Target, a bacterial addiction module antidote protein of the HigA family: MVEQLHPIHPGEILLEEFLKPLKISQYRLAKDITVPARRINEIVHGTRAVTPDTALRLSKYFGLSERYWLNIQTHYDLDVEKARLKDRLDQEVRVYLFPNSGQQPQMVREAKADFVDKTRVGTFAEPTKNES

Starting nanobody, numbered sequentially along the chain: QVQLQESGGGLVQAGGSLRLSCAASAANFRFYSMGWYRQAPGKERAAAAAASYGGSTSAADSVKGRFTISRDNAKNTVYLQMNSLKPEDTAVYYCAARLVGMEDYDYWGQGTQVTVSS

The predicted pose of the binder on its target:
């Protein structure tokens, strides 16, 4: 049985997987990355999004990929937006049909490869580094 | 900081069923996407099934309809129900975990052997 899970705000990850285990206060973090303490507090409470500026500061501070925090923010934003849209996406948006198979832009094909374990759409051939 | 322990492997006749379990030691299990991988002798490790942190599941085409992944966040456990087993399903099965936002599975169990006799 698949459980329904709440969208995960980057602030939850920051608090529970980084600040708490490393015993870093929100105040110390804000000071160390030179941002207002209120910004950290609002992110931790899920009321403020992580912007590119804050994401770069956090990634540098914790030694992570520069994309890490924006990836989480993007997942969160999409989960929230899909819940709001329900069936409207299918009802309001037409799918562009390319004249020739395989003529889709590379960026579109990359976006469709959401499941990290696939080397091809719809198959598990080998593990990949991308999340599906 | 996350440890994974598989169980439930063993020897089973073709056509039989087996249920694998993976217990995770994680403070916040719900933040992790979980996967089952398998490696047959002389083959590359391949994904069998996955359960995202968001609750969606998927399975490899070769096992779709026969293998079902599920997760129980209250017990920090992920399961793989394997039905209609075939000799080609013989492999070491590994549990893997990935924190949301990470590109790679960074945590792996030791593996459990599944052997399907014809």
């Amino acid at each position: 049985m698949v459980e329904q899970l709440h969208p995960i705000h980057p602030g939850e990850i920051l608090l529970e997987e980084f600040l708490k285990p490393l015993k870093i206060s929100q105040y110390r973090l804000a000071k160390d990355i030179t941002v207002p303490a209120r910004r950290i507090n609002e992110i931790v409470h899920g009321t403020r999004a992580v912007t590119p500026d804050t994401a770069l500061r956090l990634s540098k501070y914790f030694g992570l990929s520069e994309r890490y925090w924006l990836n989480i923010q993007t997942h969160y934003d999409l989960d929230v937006e899909k819940a709001r849209l329900k069936d409207r996406l299918d009802q309001e948006v037409r799918v562009y049909l390319f004249p020739n198979s395989g003529q889709q832009p590379q960026m579109v094909r990359e976006a469709k490869a959401d499941f990290v374990d696939k080397t091809r759409v719809g198959t598990f051939a080998e593990p990949t580094k991308n999340e599906s | 900081q996350v440890q994974l322990q598989e169980s439930g492997g063993g020897l089973v006749q073709a056509g039989g069923s087996l249920r694998l379990s993976c217990a995770a030691s994680a403070a916040n299990f719900r933040f992790y996407s979980m996967g089952w991988y398998r490696q047959a002798p002389g083959k590359e490790r391949a994904a069998a099934a996955a359960a995202s942190y968001g609750g969606s599941t998927s399975a490899a085409d070769s096992v779709k309809g026969r293998f079902t992944i599920s997760r129980d966040n209250a017990k920090n456990t992920v399961y793989l129900q394997m039905n209609s087993l075939k000799p080609e399903d013989t492999a070491v099965y590994y549990c893997a975990a990935r924190l949301v936002g990470m590109e790679d599975y960074d945590y792996w169990g030791q593996g459990t052997q599944v052997t399907v006799s014809s």

The site centred on helical target residues, including Glu12, Ile13, Glu16, Glu17 and Tyr68, with Ile8 in a loop. The nanobody's CDR1 laid Phe31 across Ile8 and the Glu12–Glu17 stretch, while its Arg30 formed a salt bridge with Glu12. CDR3 reached the target's Ile13, Glu17 and Tyr68. All structures and binding effects were computed, with a model scoring each interface, and none was measured. Each round mutated the best nanobody so far, called the reference.

## Round 1: positions 32 and 55

The mutations p.Tyr32Gly and p.Gly55Glu gave a large predicted loss. In CDR1, Tyr32 had hydrogen-bonded to target Glu17, which a glycine lacking any side chain could not reproduce. In CDR2, Gly55 had only grazed the target's N-terminus. The variant could not be placed reliably, leaving each mutation's role unclear.

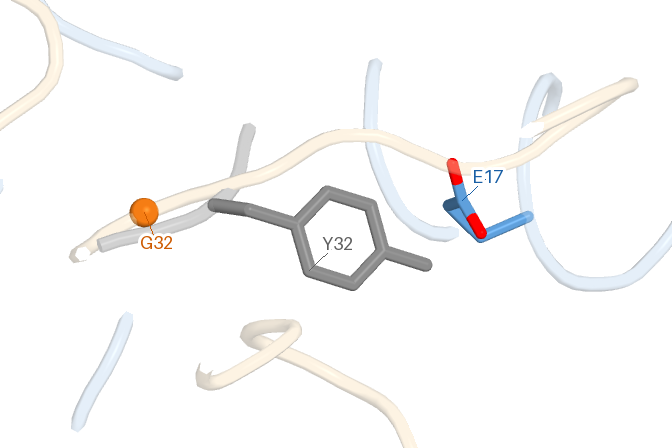
The mutation p.Tyr32Gly is laid onto the earlier pose near target Glu17, with old side chains gray, new ones orange and target residues blue. Each close-up shows one of several predicted models, with close polar atoms joined by dashes; the text follows the consensus of the predictions, so the two can differ.

## Round 2: positions 54 and 104

With p.Gly54Asn and p.Asp104Lys, the nanobody was superior by the score and became the reference. Gly54 had merely brushed target Leu5, whereas the asparagine amide hydrogen-bonded to target Asp79. In CDR3, Asp104 had lacked a steady partner, and lysine only skimmed target Arg120. As the pose shifted, binder Tyr53 also bonded to Asp79, and Val100 and Arg45 met target His75 and Val121, respectively. Asn54 seemed the likelier contributor, but was not tested alone.

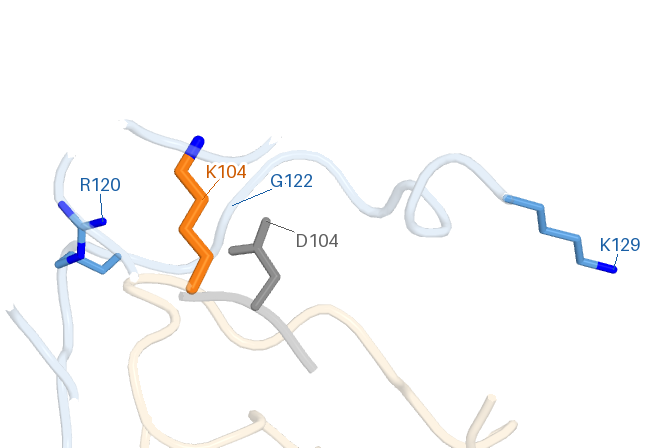
The mutation p.Asp104Lys is shown with target Arg120, Gly122 and Lys129.

## Round 3: positions 32 and 101

Combining p.Tyr32Ile with p.Gly101Arg proved far inferior by the score. Isoleucine could not replace tyrosine's hydrogen bond to target Glu17. The backbone of Gly101 had bonded to target Asn71, perhaps leaving little room for arginine. No dependable pose emerged to test either idea.

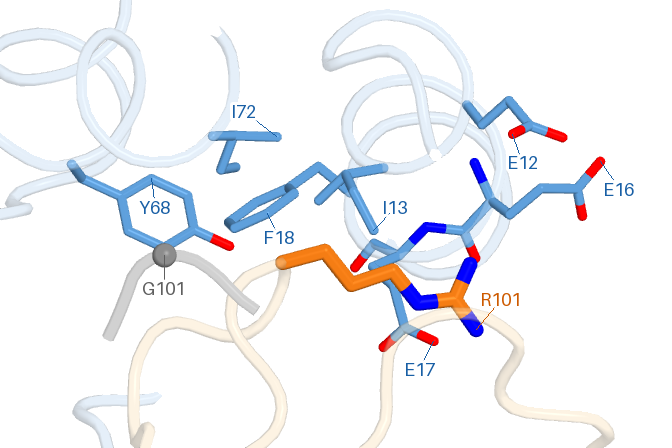
The mutation p.Gly101Arg is laid onto the earlier pose with target residues including Ile13, Glu17 and Tyr68.

## Round 4: positions 53 and 100

A predicted gain followed p.Tyr53Thr and p.Val100Leu, and both were carried forward. Threonine kept tyrosine's contact with target Ile8 but gave up His75 and Asp79, and binder Asn54 now nestled against Asp79. Valine had touched target Ile13 and His75; leucine reached Ile8, Ile72 and His75 while retaining the backbone hydrogen bond to target Tyr68. The longer aliphatic chain may have filled this largely hydrophobic patch better, although the two effects were not separated.

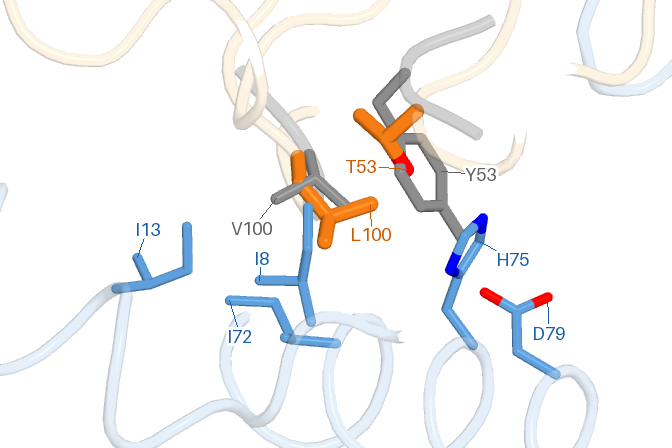
The mutations p.Val100Leu and p.Tyr53Thr are shown with target Ile8, Ile13, Ile72, His75 and Asp79.

## Round 5: positions 28 and 55

The pair p.Asn28Lys and p.Gly55Met brought a steep predicted loss. Asn28 in CDR1 had hydrogen-bonded to target Glu17, and Gly55 had lain lightly against target Glu3 and Leu5. Losing that bond or glycine's flexibility might have mattered, but no trustworthy pose was found.

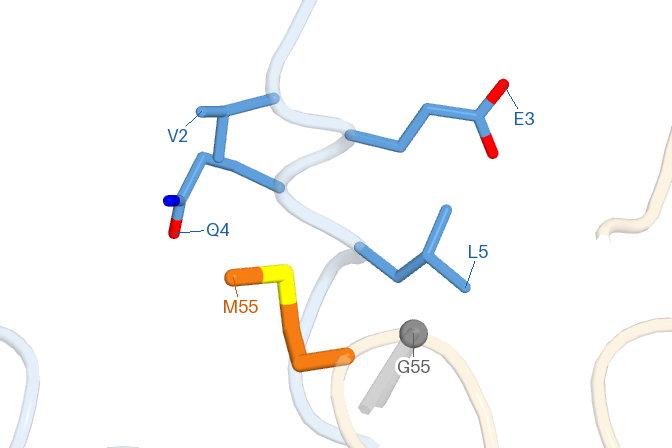
The mutation p.Gly55Met is laid onto the earlier pose beside target Val2, Glu3, Gln4 and Leu5.

## Round 6: positions 32 and 99

By the score, p.Tyr32His with p.Leu99Lys was much inferior. Histidine lost tyrosine's hydrogen bond to target Glu17. Lysine traded leucine's packing against that glutamate for a salt bridge, but the pose moved and binder Leu100 lost its backbone bond to target Tyr68.

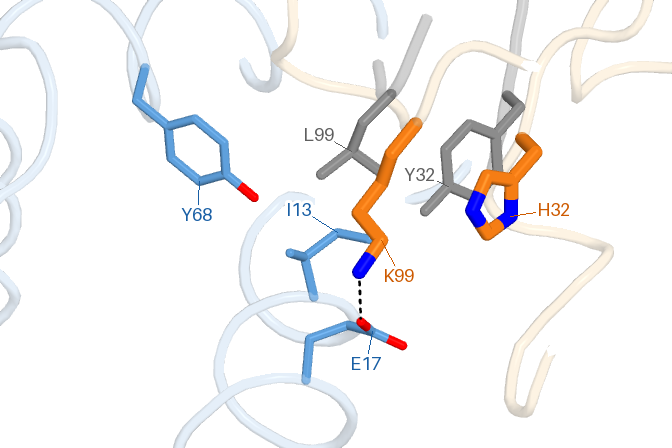
The mutations p.Leu99Lys and p.Tyr32His are shown with target Ile13, Glu17 and Tyr68.

## Round 7: position 99

On its own, p.Leu99Arg produced a large predicted loss. Arginine packed against target Glu17, as leucine had, and added a salt bridge. Yet the backbone bond from binder Leu100 to target Tyr68 again disappeared. Pairing opposite charges apparently did not compensate for disturbing the way CDR3 sat.

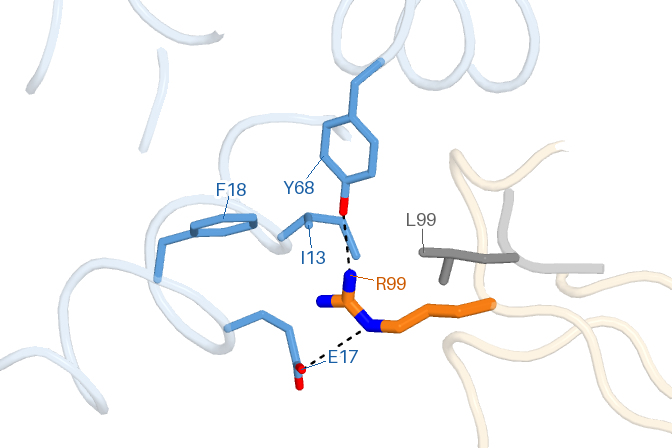
The mutation p.Leu99Arg is shown with target Ile13, Glu17, Phe18 and Tyr68.

## Round 8: position 53

The mutation p.Thr53Trp left the design far inferior by the score. Tryptophan extended threonine's contact with target Ile8 to His75 and Asp79. Meanwhile, binder Asn54 lost its hold on Asp79, and Gly101 its backbone bond to target Asn71. Tyrosine had been accommodated here earlier, so the broader indole ring may have crowded its neighbours.

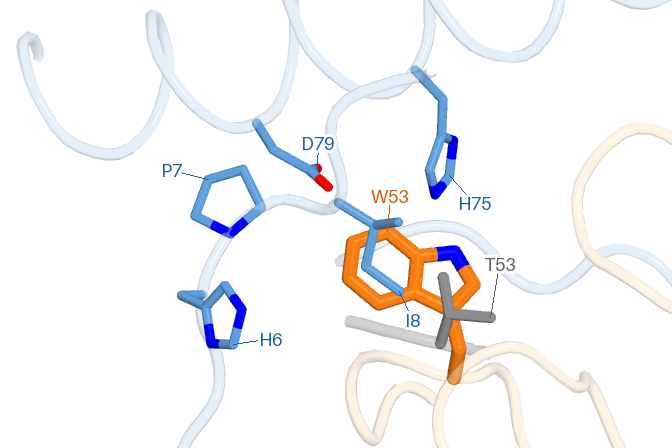
The mutation p.Thr53Trp is shown with target residues including Ile8, His75 and Asp79.

## Round 9: position 102

For p.Met102Glu, the result was a predicted loss. Both side chains rested on target Tyr68, but a carboxylate probably suited the aromatic ring less than methionine did. Binder Leu100 lost its backbone bond to Tyr68, and new contacts, including a salt bridge from binder Arg98 to target Asp114, did not compensate.

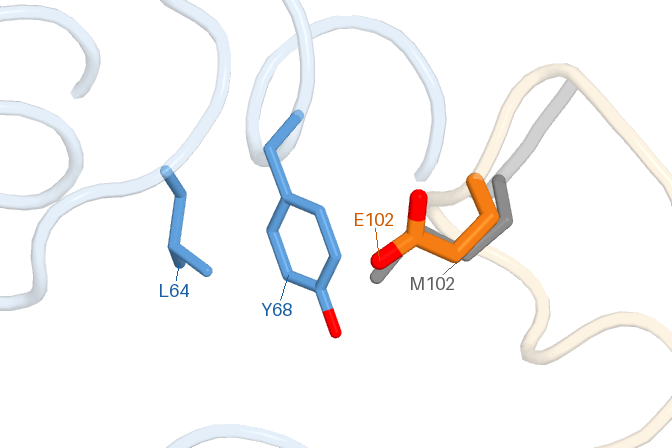
The mutation p.Met102Glu is shown with target Leu64 and Tyr68.

## Round 10: position 52

Introducing p.Ser52Asp yielded a predicted gain and a new reference. This CDR2 serine had no steady partner, whereas aspartate both touched and hydrogen-bonded to target His75. A short carboxylate is well suited to accepting a hydrogen bond from histidine, which plausibly explained the gain. Binder Asn28 and Leu100 also picked up packing against target Glu17 and Ile13, respectively.

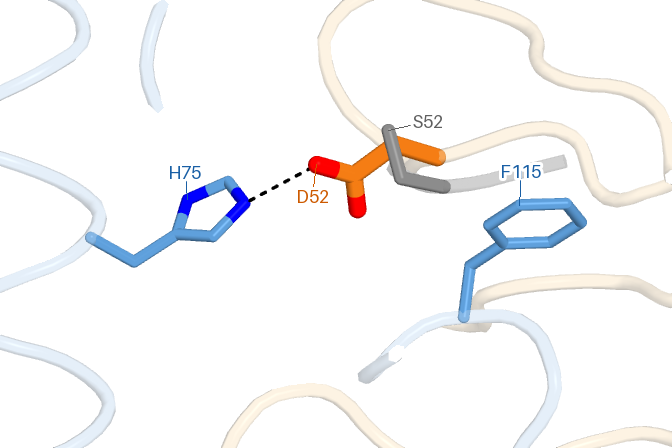
The mutation p.Ser52Asp is shown with target His75 and Phe115.

## Round 11: position 52

The variant p.Asp52Leu was inferior by the score. Leucine, similar in shape to aspartate but nonpolar, made no lasting target contact. Binder Tyr32 regained a hydrogen bond to target Glu17, but apparently this could not offset the lost bond to His75.

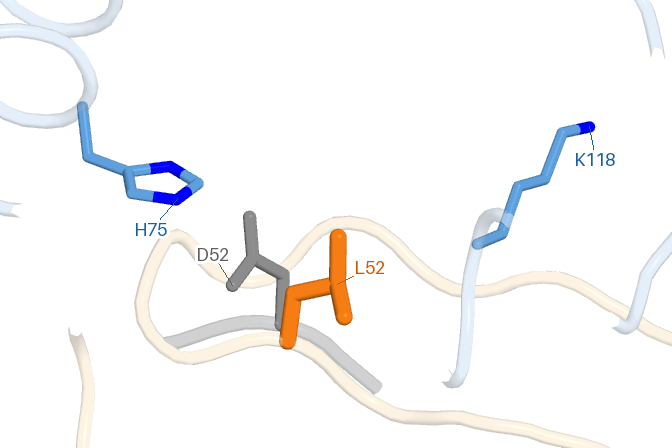
The mutation p.Asp52Leu is shown with target His75 and Lys118.

## Round 12: positions 52 and 103

Together, p.Asp52Phe and p.Glu103Asn led to a predicted loss. Phenylalanine gave up the link to target His75 without finding another. Position 103 in CDR3 stayed peripheral, exchanging faint contacts with target Arg67 and Asn71 for one with Lys118. Binder Gly101 also lost its backbone bond to Asn71.

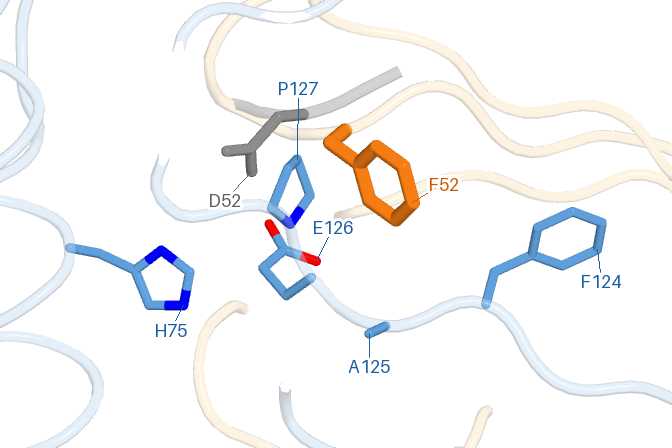
The mutation p.Asp52Phe is shown with target residues including His75, Phe124 and Pro127.

## Round 13: position 57

With p.Thr57Ser, the score was essentially unchanged, and the reference stayed. Neither CDR2 side chain consistently met the target. The packing contacts gained by binder Asn28 and Leu100 in round 10 vanished, suggesting that they mattered little.

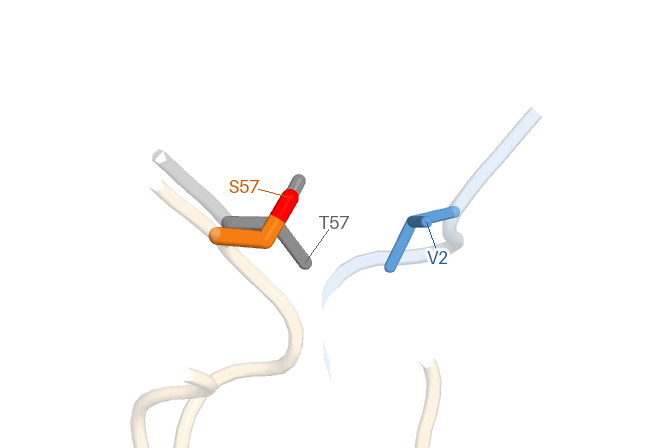
The mutation p.Thr57Ser is shown with target Val2.

## Round 14: positions 28 and 52

A large predicted loss accompanied p.Asn28Leu and p.Asp52Gly. Leucine lay against target Glu16 instead of hydrogen-bonding to Glu17, and glycine lost touch with target His75. Two polar anchors went at once, so their separate costs remained unknown.

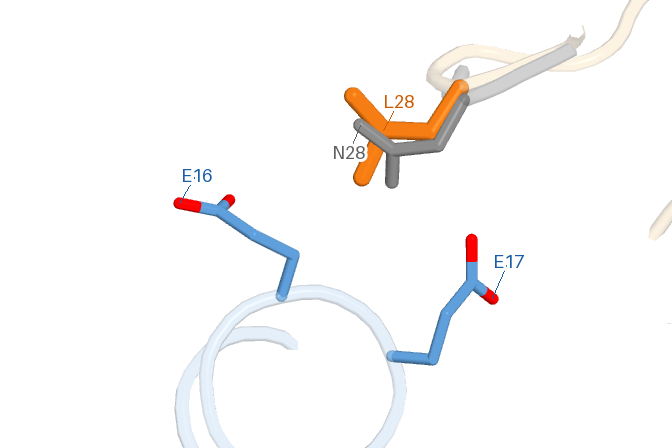
The mutation p.Asn28Leu is shown with target Glu16 and Glu17.

## Round 15: positions 57 and 99

The design carrying p.Thr57Asn and p.Leu99Ala was greatly inferior by the score. Position 57 still had no steady partner. Alanine lost leucine's contact with target Glu17, and binder Leu100 slipped off target Ile72. Lost bulk at position 99 was the likelier cause, though it was not isolated.

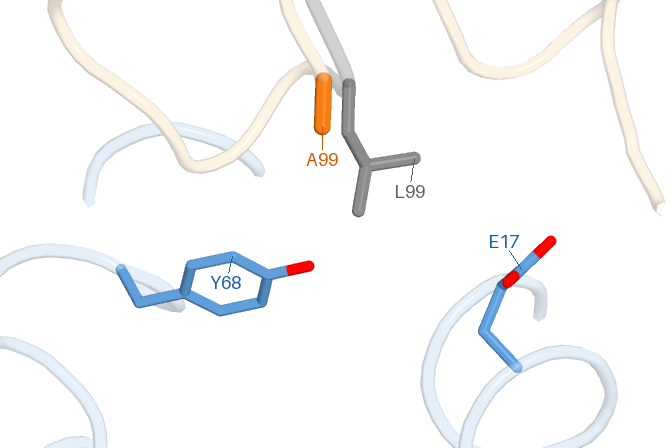
The mutation p.Leu99Ala is shown with target Glu17 and Tyr68.

## Round 16: positions 58 and 105

The mutations p.Ser58Ile and p.Tyr105Phe came out about level by the score and were not kept. In CDR2, isoleucine firmed up serine's faint contact with target Phe115. In CDR3, phenylalanine met target Thr119, where tyrosine had lacked a partner. Extra contacts at this edge brought no net predicted gain.

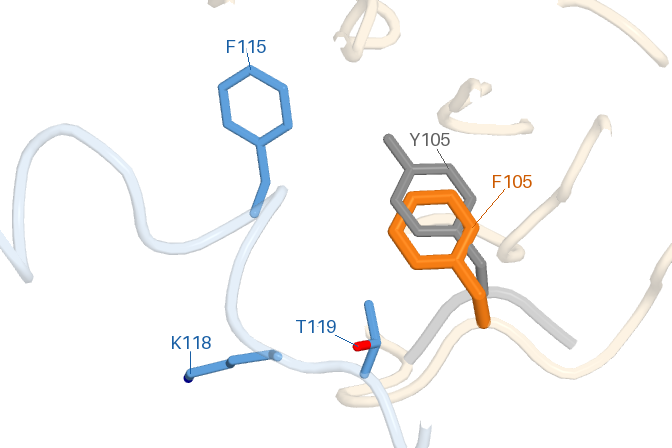
The mutation p.Tyr105Phe is shown with target Phe115, Lys118 and Thr119.

## The resulting design

The best design came from round 10 and was far superior to the start by the score, with a confidently modelled interface. It carried p.Ser52Asp, p.Tyr53Thr, p.Gly54Asn, p.Val100Leu and p.Asp104Lys.

Final nanobody: QVQLQESGGGLVQAGGSLRLSCAASAANFRFYSMGWYRQAPGKERAAAAAADTNGSTSAADSVKGRFTISRDNAKNTVYLQMNSLKPEDTAVYYCAARLLGMEKYDYWGQGTQVTVSS

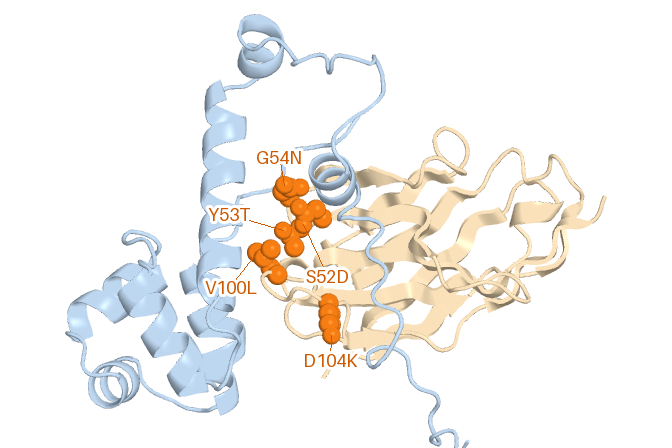
The final complex shows the target in pale blue and the binder in pale orange, with side chains that differ from the start as orange spheres.

The predictions favoured a hydrophobic centre bordered by short polar side chains. Binder Phe31 and Leu100 covered target Ile8 and Ile13, with Leu100 also reaching Ile72 and His75. Leu99 and Met102 supplied nonpolar packing against target Glu17 and Tyr68, while the backbones of Leu100 and Gly101 bonded to Tyr68 and Asn71. Around them, binder Asn28, Arg30, Asp52 and Asn54 paired with target Glu17, Glu12, His75 and Asp79, respectively, and the Asn54 backbone also bonded to target Leu5.

The predictions disfavoured long basic side chains at position 99, glutamate at 102, tryptophan at 53 and nonpolar replacements for Asp52. Changes at Asn28, Tyr32, Gly55 and Gly101 also called for caution, although they were tested only in pairs. Overall, the model favoured keeping the existing hydrogen bonds over adding contacts at their expense.